Designing an antibody against a Pirellulales protein

The target was a carboxypeptidase regulatory-like domain-containing protein from the bacterial order Pirellulales, and the sequence used may cover just one domain. Its site combined strands and loops, offering an antibody Fv a mix of charged, polar and hydrophobic surfaces.

Target sequence: MKRNAFLLGLALLLTTGCFGSSGPQLGKVHGTVTLDGQPLAGATVAFDPVAGGRTSEATTDAEGHFQLQFAAGAEGALLGEHSIRIHTFQARVLTDNGKVQDPGVPEKVPAKYNDETELKRTIERGENNFDFDLDSTQ

Starting design: VH: QVQLQQWGAGLLKPSETLSLTCAVYGGYFISNNWSWIRQPPGKGLEWIGEINHFGIVLYNPSLKSRVTMSVDTSKNQFSLKVSSVTAADTAVYFCARVIFALINIAVWGKGTTVTVSS VL: QSVLTQPPSASGTPGQRVSISCSGSSSNTGVVDVWWYQQLPGTAPKLLIFNGKKRPSGVPDRFSGSKSGTSASLAISGLRSEDEADYYCAAFDLIHLADVFGTGTKVTVL

Co-folded model of the target and the binder:
């Protein structure tokens, strides 16, 4: 249906479609997360752009290292200021019979780093390295 | 396991506003993004948009002028409105969970059939 | 708006291998991972393949995914009657900032 009569083939070079031909500019983001001086593995790190747009996220590895993804297989985050949330919570998973298949993971990170986050960072073109040294006490 | 329960009016007249709500159970609402997808009868899937718990949205560019998504974090709910409906908006509407670790749509609601009378 | 192109149908007899192609572009399948969904008649889609080739718990290993360039493929080995369903690929499009789905493939078991 949508390949009908493209009368405006030449004119499209002069329309808004031409301005949207390139993807967003992304900065690469990596870093580490520790909790009370220890690497925090399996944590979700979310970068939400303050000016709007898509969230970039990652899960930390065994050494607490993360590398943000804008989409599956597309590294980085939008440029500009971001609000950051860090969580360890994972919900319990049950079988159809109600048996525990996965006990889940409790939240280890205080609310000031997630639900009530005070964390902000600014993403610039190129490489961005951010380390988060979290304290479990409030 | 995360469960999605959706509801809303299923029969509309042309020019009315479609309004659907999806409630999230068994998961941490703020650690995910949430999506709406629709499927007209006998046709394929069309992504409508995605929203996070801050209310930050991405919309399908072809629907953007008529679509509003919102969240209510106190109720673990997210909602869809589509204004000025026509028969072309007749479809099954699905809410879905976008899991951060997968960065894609992973868990789907059961769907709500919406019919716009001709 | 971008779409991912799939053949409208595919068929096989029980025990055979069926492959479904998914053609995209440099703004989507060429740069991001591809996901696959199975939709049984009258039901919601179910995630079948993520990160290009990984399977969620409960998805049999006879389902496999691959990608080369801007094209992805889902293979169903050891075809069974319960595999009769619609199959959709999906990817994020970096230019349009939107998820895009494939056109869908109906698999028929003969």
């Amino acid at each position: 249906m949508k390949r009908n009569a493209f009368l405006l083939g030449l004119a499209l070079l002069l329309t808004t479609g031409c301005f949207g031909s390139s993807g967003p500019q992304l900065g690469k983001v990596h870093g580490t997360v520790t909790l009370d001086g220890q690497p925090l593995a399996g944590a979700t790190v979310a970068f939400d752009p303050v000016a709007g747009g898509r969230t970039s996220e990652a899960t930390t590895d065994a050494e607490g290292h993360f590398q943000l993804q804008f989409a599956a297989g597309a590294e980085g985050a939008l440029l500009g200021e971001h609000s950051i949330r860090i969580h360890t919570f994972q919900a319990r998973v049950l079988t159809d019979n109600g048996k525990v298949q996965d006990p889940g993971v409790p939240e280890k990170v205080p609310a000031k780093y997630n639900d009530e986050t005070e964390l902000k960072r600014t993403i610039e073109r190129g490489e961005n390295n951010f380390d988060f040294d979290l304290d479990s006490t409030q | 396991q995360v469960q999605l329960q959706q509801w809303g009016a299923g029969l509309l007249k042309p020019s009315e506003t479609l309004s659907l709500t999806c409630a999230v159970y068994g998961g941490y609402f703020i650690s995910n993004n949430w999506s709406w997808i629709r499927q007209p009868p006998g046709k394929g899937l069309e992504w409508i948009g995605e929203i996070n718990h801050f209310g930050i949205v991405l919309y399908n560019p072809s629907l953007k002028s008529r679509v509003t998504m919102s969240v209510d974090t106190s109720k673990n709910q997210f909602s869809l409105k589509v204004s000025s409906v026509t028969a072309a908006d007749t479809a099954v509407y699905f809410c879905a969970r976008v899991i951060f670790a997968l960065i894609n749509i992973a868990v789907w609601g059961k769907g709500t059939t919406v019919t716009v009378s001709s | 708006q971008s779409v991912l192109t799939q053949p409208p149908s595919a068929s096989g007899t029980p025990g055979q291998r069926v492959s479904i192609s998914c053609s995209g572009s440099s703004s989507n399948t060429g740069v991001v991972d591809v996901w696959w969904y199975q939709q049984l008649p009258g039901t919601a889609p179910k995630l079948l393949i993520f990160n290009g080739k990984k399977r969620p718990s409960g998805v049999p290993d006879r389902f496999s995914g691959s990608k080369s360039g801007t094209s992805a493929s889902l293979a169903i080995s050891g075809l069974r009657s319960e595999d009769e369903a619609d199959y959709y690929c999906a990817a994020f499009d970096l230019i349009h900032l939107a998820d895009v789905f494939g056109t869908g493939t109906k698999v028929t078991v003969l």

Every structure and binding outcome here came from prediction rather than experiment. Residues are numbered sequentially along each chain, not by an antibody scheme. Each trial made one replacement in the incumbent, the best design so far.

1. Heavy-chain F54R replaced a CDR-H2 phenylalanine that lay against the target's D48 and R85. All told, the variant was predicted to bind more strongly, and it became the incumbent. The arginine only grazed target D48, P49 and V50. Heavy-chain I30 traded its contact with target H87 for a backbone hydrogen bond to R85, while heavy-chain N52 lost its bond to target T55. A positive charge near the acidic D48 may have helped, although no salt bridge appeared.

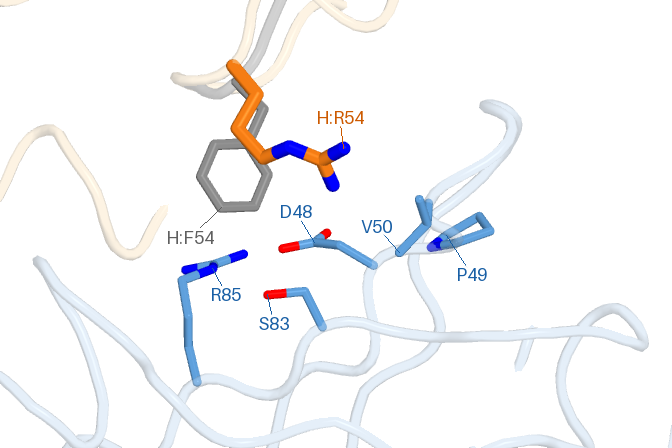
Heavy-chain F54R, with the old side chain gray, the new one orange, and target D48, P49, V50 and R85 blue. In every panel, a dashed line is a polar contact in that particular model; the description keeps to bonds found in a majority of the models.

2. Light-chain V32I enlarged a CDR-L1 valine that brushed the target's A71, A72 and A74. This replacement was expected to weaken the complex, and it was dropped. The isoleucine settled against target A74 and heavy-chain R54 against target D48, but heavy-chain F100 lost target T44. Extra bulk beside this alanine-rich loop may have disturbed the fit elsewhere.

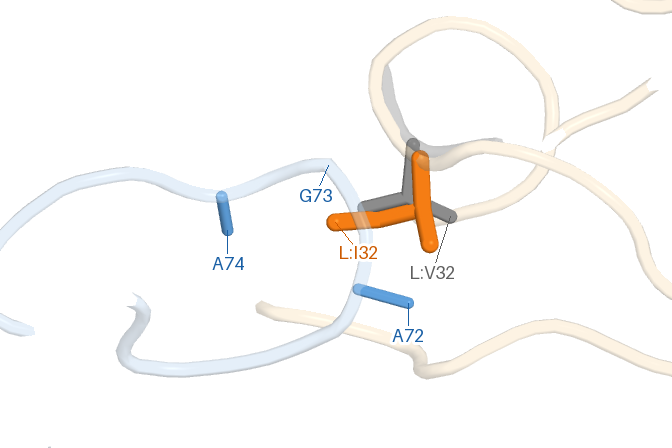
Light-chain V32I beside target A72, G73 and A74, with the old binder laid onto the new pose.

3. Light-chain L97F put a ring in place of a CDR-L3 leucine nestled against the target's P24 and F70. The computed outcome, relative to the incumbent, was a loss, so leucine stayed. The phenylalanine kept both partners, but the pose shifted. Heavy-chain I30 and H53 lost their hold on target R85, and heavy-chain R54 formed a salt bridge with target D48 while nearing the like-charged R85. The ring was probably too large to fit without moving the antibody.

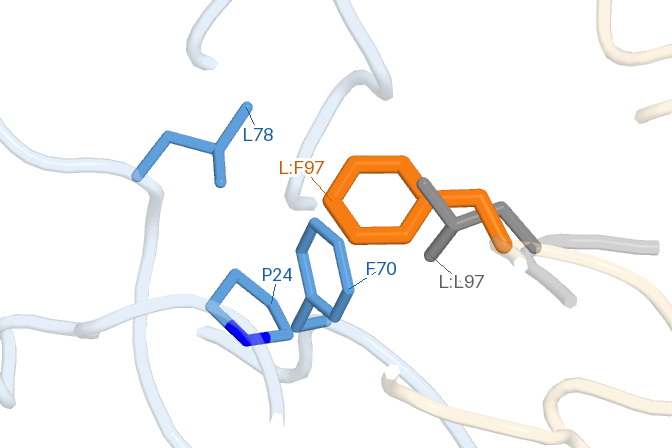
Light-chain L97F with target P24, F70 and L78.

4. Heavy-chain Y28Q changed a CDR-H1 tyrosine resting on the target's F89. Introducing it produced no shift in predicted binding, and the incumbent stood. Glutamine also rested on F89, suggesting that this contact did not need two aromatic rings. Heavy-chain I103 lost target Q69 and light-chain I95 lost target S21, at no evident cost.

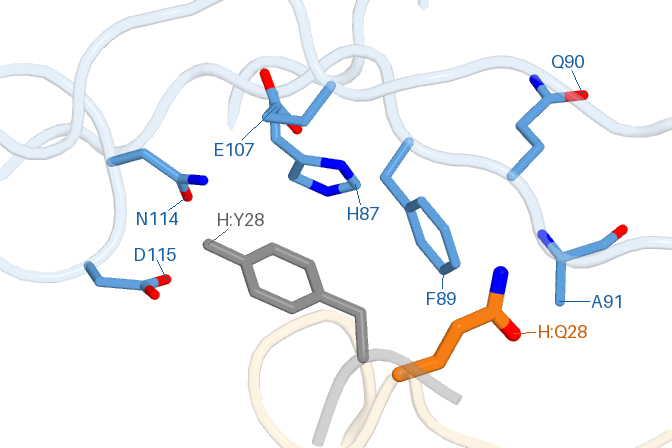
Heavy-chain Y28Q with target H87, F89, Q90 and A91.

5. Heavy-chain I56F replaced a CDR-H2 isoleucine that sat against the target's G53. By the model's reckoning, the variant was a stronger binder than the incumbent, and it took over. The phenylalanine spread across target G52, G53 and R54. Glycines leave their backbone exposed, and a side chain with more reach probably covered this loop better.

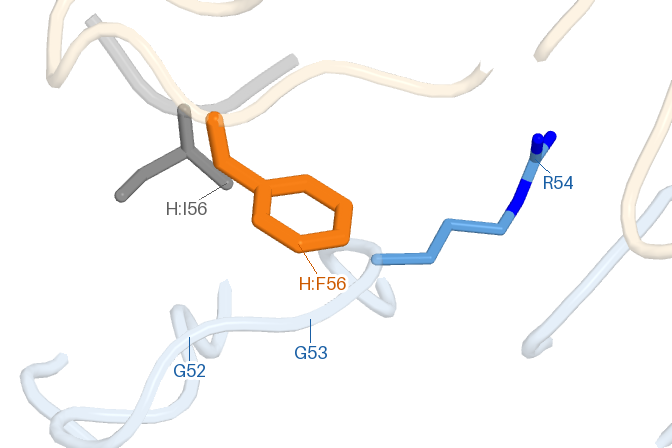
Heavy-chain I56F with target G52, G53 and R54.

6. Light-chain I95S shrank a CDR-L3 isoleucine that touched the target's S21 and S22. Overall, the variant was predicted to bind no differently and was not kept. Serine only skimmed target S22 and G23, while heavy-chain I103 picked up target A71. Hydrophobic bulk apparently added little against this small, polar stretch.

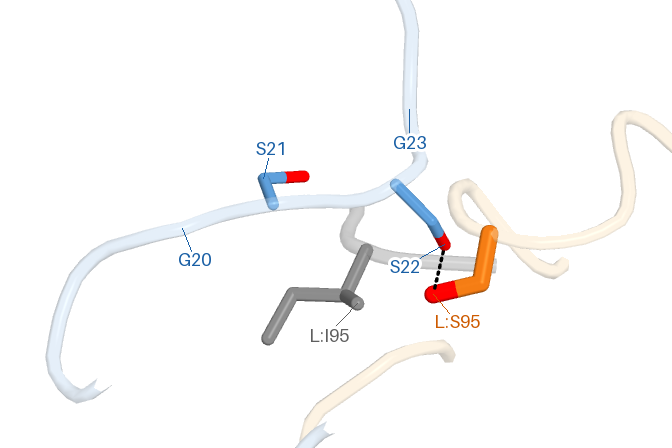
Light-chain I95S with target G20, S21, S22 and G23.

7. Heavy-chain N52D put a negative charge in place of a CDR-H2 asparagine that lightly touched the target's D48 and T55. The replacement was expected to strengthen the complex and was carried forward. Aspartate itself only grazed T55, but heavy-chain R54 gained a hydrogen bond to the backbone of target G53, and heavy-chain I103 met target A71. The benefit may have been indirect, with the acid positioning the nearby heavy-chain arginine or complementing the target's basic residues.

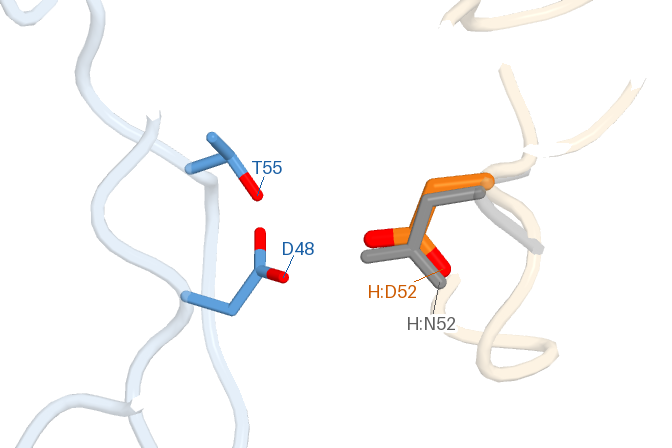
Heavy-chain N52D with target D48 and T55.

8. Heavy-chain G26N added a side chain to a CDR-H1 glycine just within reach of the target's A91. Against the incumbent, the modelled outcome was a wash, and glycine remained. Asparagine made the same faint contact, probably too peripheral to matter.

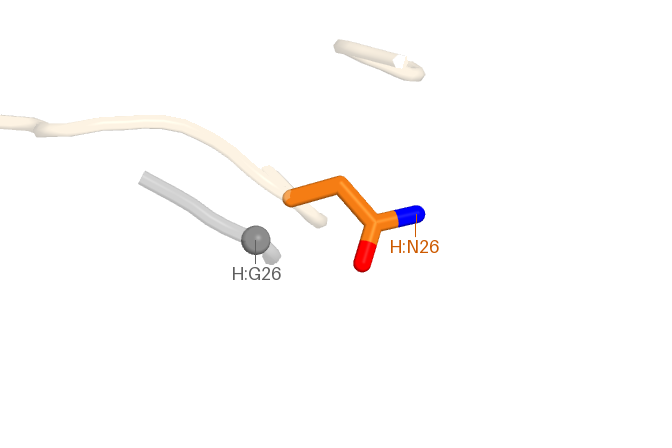
Heavy-chain G26N, with no target residue close enough to draw.

9. Heavy-chain F100L removed a CDR-H3 ring that leaned on the target's T44 and E57. Making the replacement brought no change in computed binding, so it was set aside. Leucine met target T55 and E57, and heavy-chain A101 also reached E57. Heavy-chain Q1 gained a backbone hydrogen bond with target R92, but heavy-chain I103 lost target Q69 and A71. The gains and losses may have cancelled.

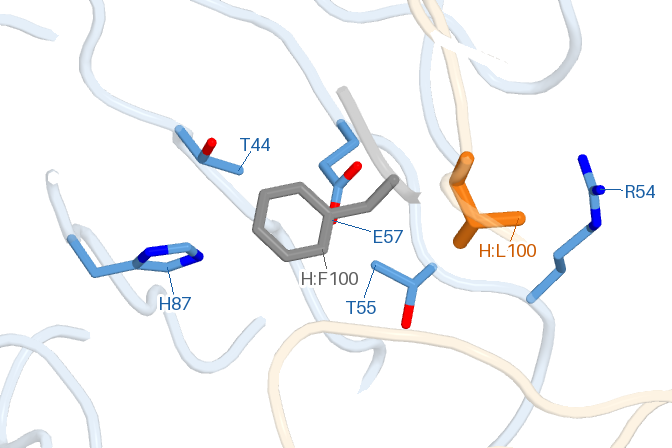
Heavy-chain F100L with target T44, T55 and E57.

10. Light-chain D33S replaced a CDR-L1 aspartate that lay against the target's A72 and shared a backbone-to-backbone hydrogen bond with it. The model rated the variant as good a binder as the incumbent, which stayed. Serine preserved both interactions, likely because a main-chain bond needs no particular side chain.

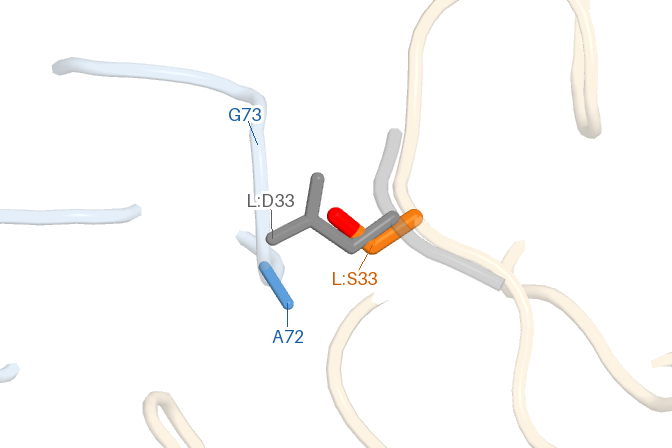
Light-chain D33S with target A72 and G73.

11. Heavy-chain F56E exchanged the CDR-H2 phenylalanine, then lying on the target's G53 and R54, for an acid. On balance, the variant was predicted to bind about as well, and phenylalanine was retained. Glutamate touched target G52 and hydrogen-bonded to the G53 backbone, while light-chain S57 gained a bond to target Q101. A ring therefore seemed optional: both residues reach farther than isoleucine and may have engaged the loop by different means.

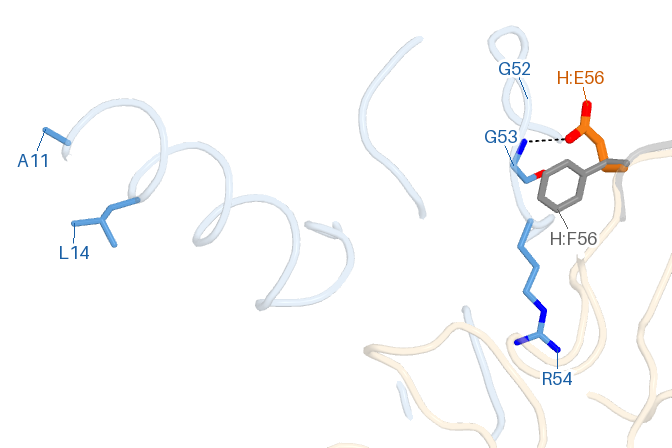
Heavy-chain F56E with target G52, G53 and R54.

12. Heavy-chain Y28S cut back the CDR-H1 tyrosine that contacted the target's F89. It was expected to leave the strength of the complex unchanged and was not adopted. Even serine kept the contact, suggesting, as glutamine had, that size mattered little here.

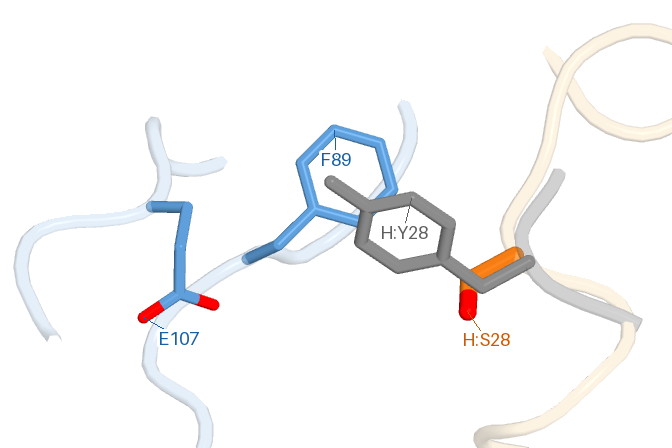
Heavy-chain Y28S with target F89 and E107.

13. Heavy-chain H53Y replaced a CDR-H2 histidine pressed against the target's R85. Compared with the incumbent, the predicted result was a draw, so histidine stayed. Tyrosine kept that contact and hydrogen-bonded to target D48 and R85, and heavy-chain Q1 bonded to the backbone of target R92. However, heavy-chain L58 lost target R54. That loss, or the cost of stripping water from polar groups, may have offset the new bonds.

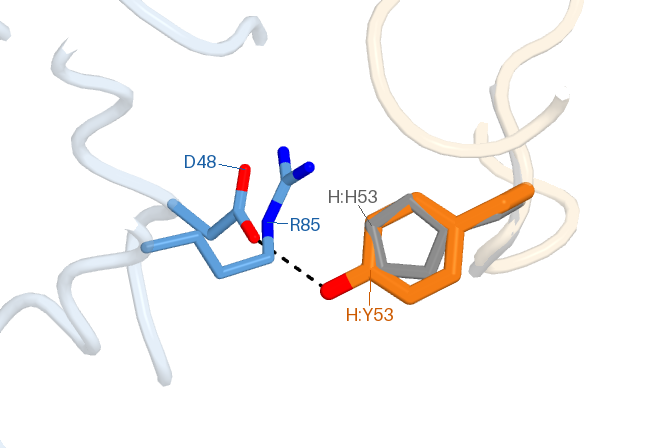
Heavy-chain H53Y with target D48 and R85.

14. Light-chain I95D placed an acid where the CDR-L3 isoleucine met the target's S21. Introducing it left modelled binding where it was, and the incumbent held. Aspartate touched target S22 and hydrogen-bonded to the G23 backbone, and light-chain L94 also reached S22. Together with the serine trial, this pointed to a tolerant position.

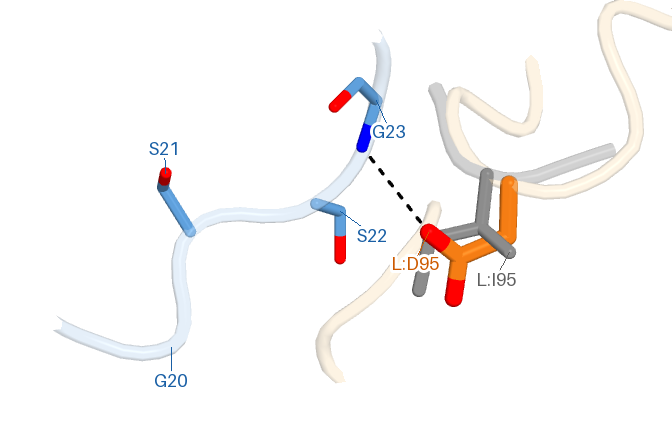
Light-chain I95D with target S21, S22 and G23.

15. Light-chain D33Y put a large ring at the CDR-L1 position paired with the target's A72. In the model's estimation, the variant matched the incumbent, and it was not carried forward. Tyrosine kept the backbone bond and extended its contact to target G73. Aspartate, serine and tyrosine fared alike, consistent with the main chain doing the work.

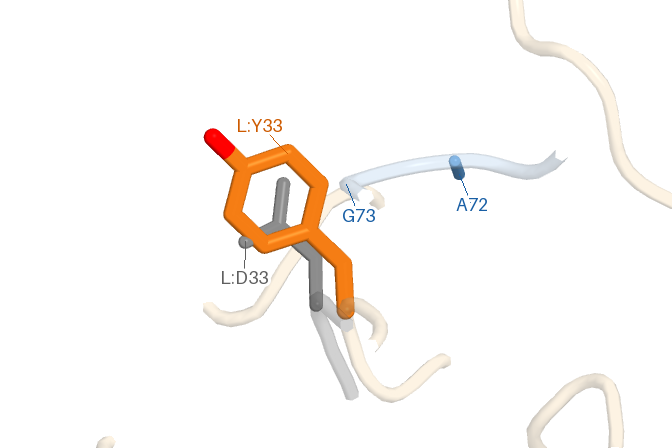
Light-chain D33Y with target A72 and G73.

16. Heavy-chain L102F enlarged a CDR-H3 leucine that only just reached the target's A72. All told, the variant was predicted to bind no differently, and leucine remained. The ring made equally slight contact, so its added surface probably found little to cover.

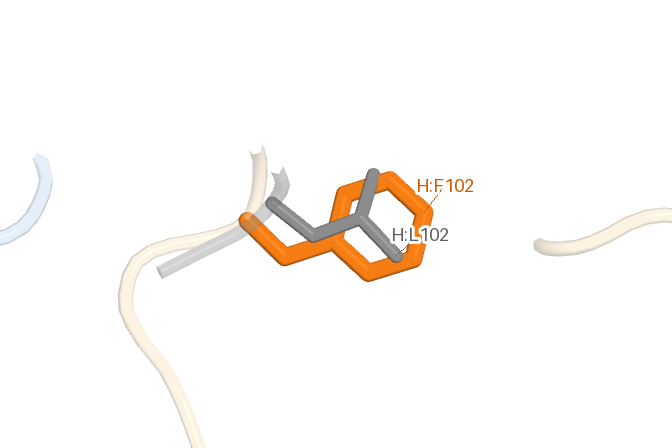
Heavy-chain L102F, with no target residue near enough to show.

The best design combined heavy-chain N52D, F54R and I56F, all in CDR-H2, and was predicted to bind far better than the start, with a confidently modelled interface.

Final design: VH: QVQLQQWGAGLLKPSETLSLTCAVYGGYFISNNWSWIRQPPGKGLEWIGEIDHRGFVLYNPSLKSRVTMSVDTSKNQFSLKVSSVTAADTAVYFCARVIFALINIAVWGKGTTVTVSS VL: QSVLTQPPSASGTPGQRVSISCSGSSSNTGVVDVWWYQQLPGTAPKLLIFNGKKRPSGVPDRFSGSKSGTSASLAISGLRSEDEADYYCAAFDLIHLADVFGTGTKVTVL

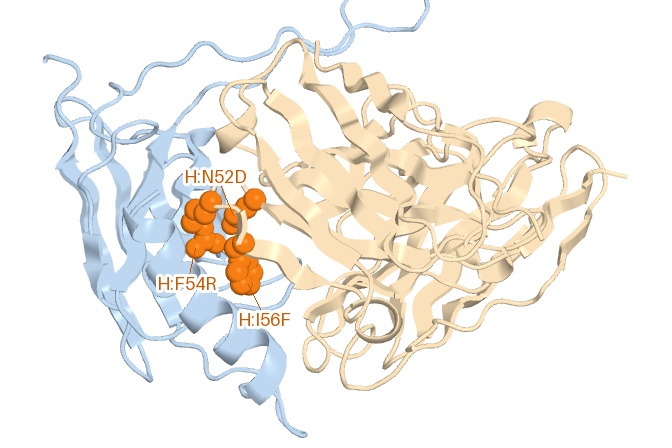
The final complex, with the target pale blue, the binder pale orange, and heavy-chain N52D, F54R and I56F as orange spheres.

The predictions favored a CDR-H2 suited to the target's stretch from D48 to T55. On the heavy chain, that meant aspartate at 52, arginine at 54 to meet target D48 and the nearby backbone, and a side chain with reach at 56, where phenylalanine and glutamate served about equally. Heavy-chain E50 formed a salt bridge with target R54, which heavy-chain L58 also touched, while hydrophobic light-chain F92, L94 and L97 gathered around target F70. Of those five only L97 was varied, so the others' importance rested on modelled contacts alone.

Elsewhere, heavy-chain 100 accepted phenylalanine or leucine against the target's strands, and light-chain 33 held target A72 through its backbone. Heavy-chain 26, 28, 53 and 102 and light-chain 95 tolerated the replacements tried, and extra hydrogen bonds did not guarantee a gain. What the predictions argued against was added bulk at light-chain 32 and 97, where the smaller valine and leucine were preferred beside the target's loop from F70 to A74.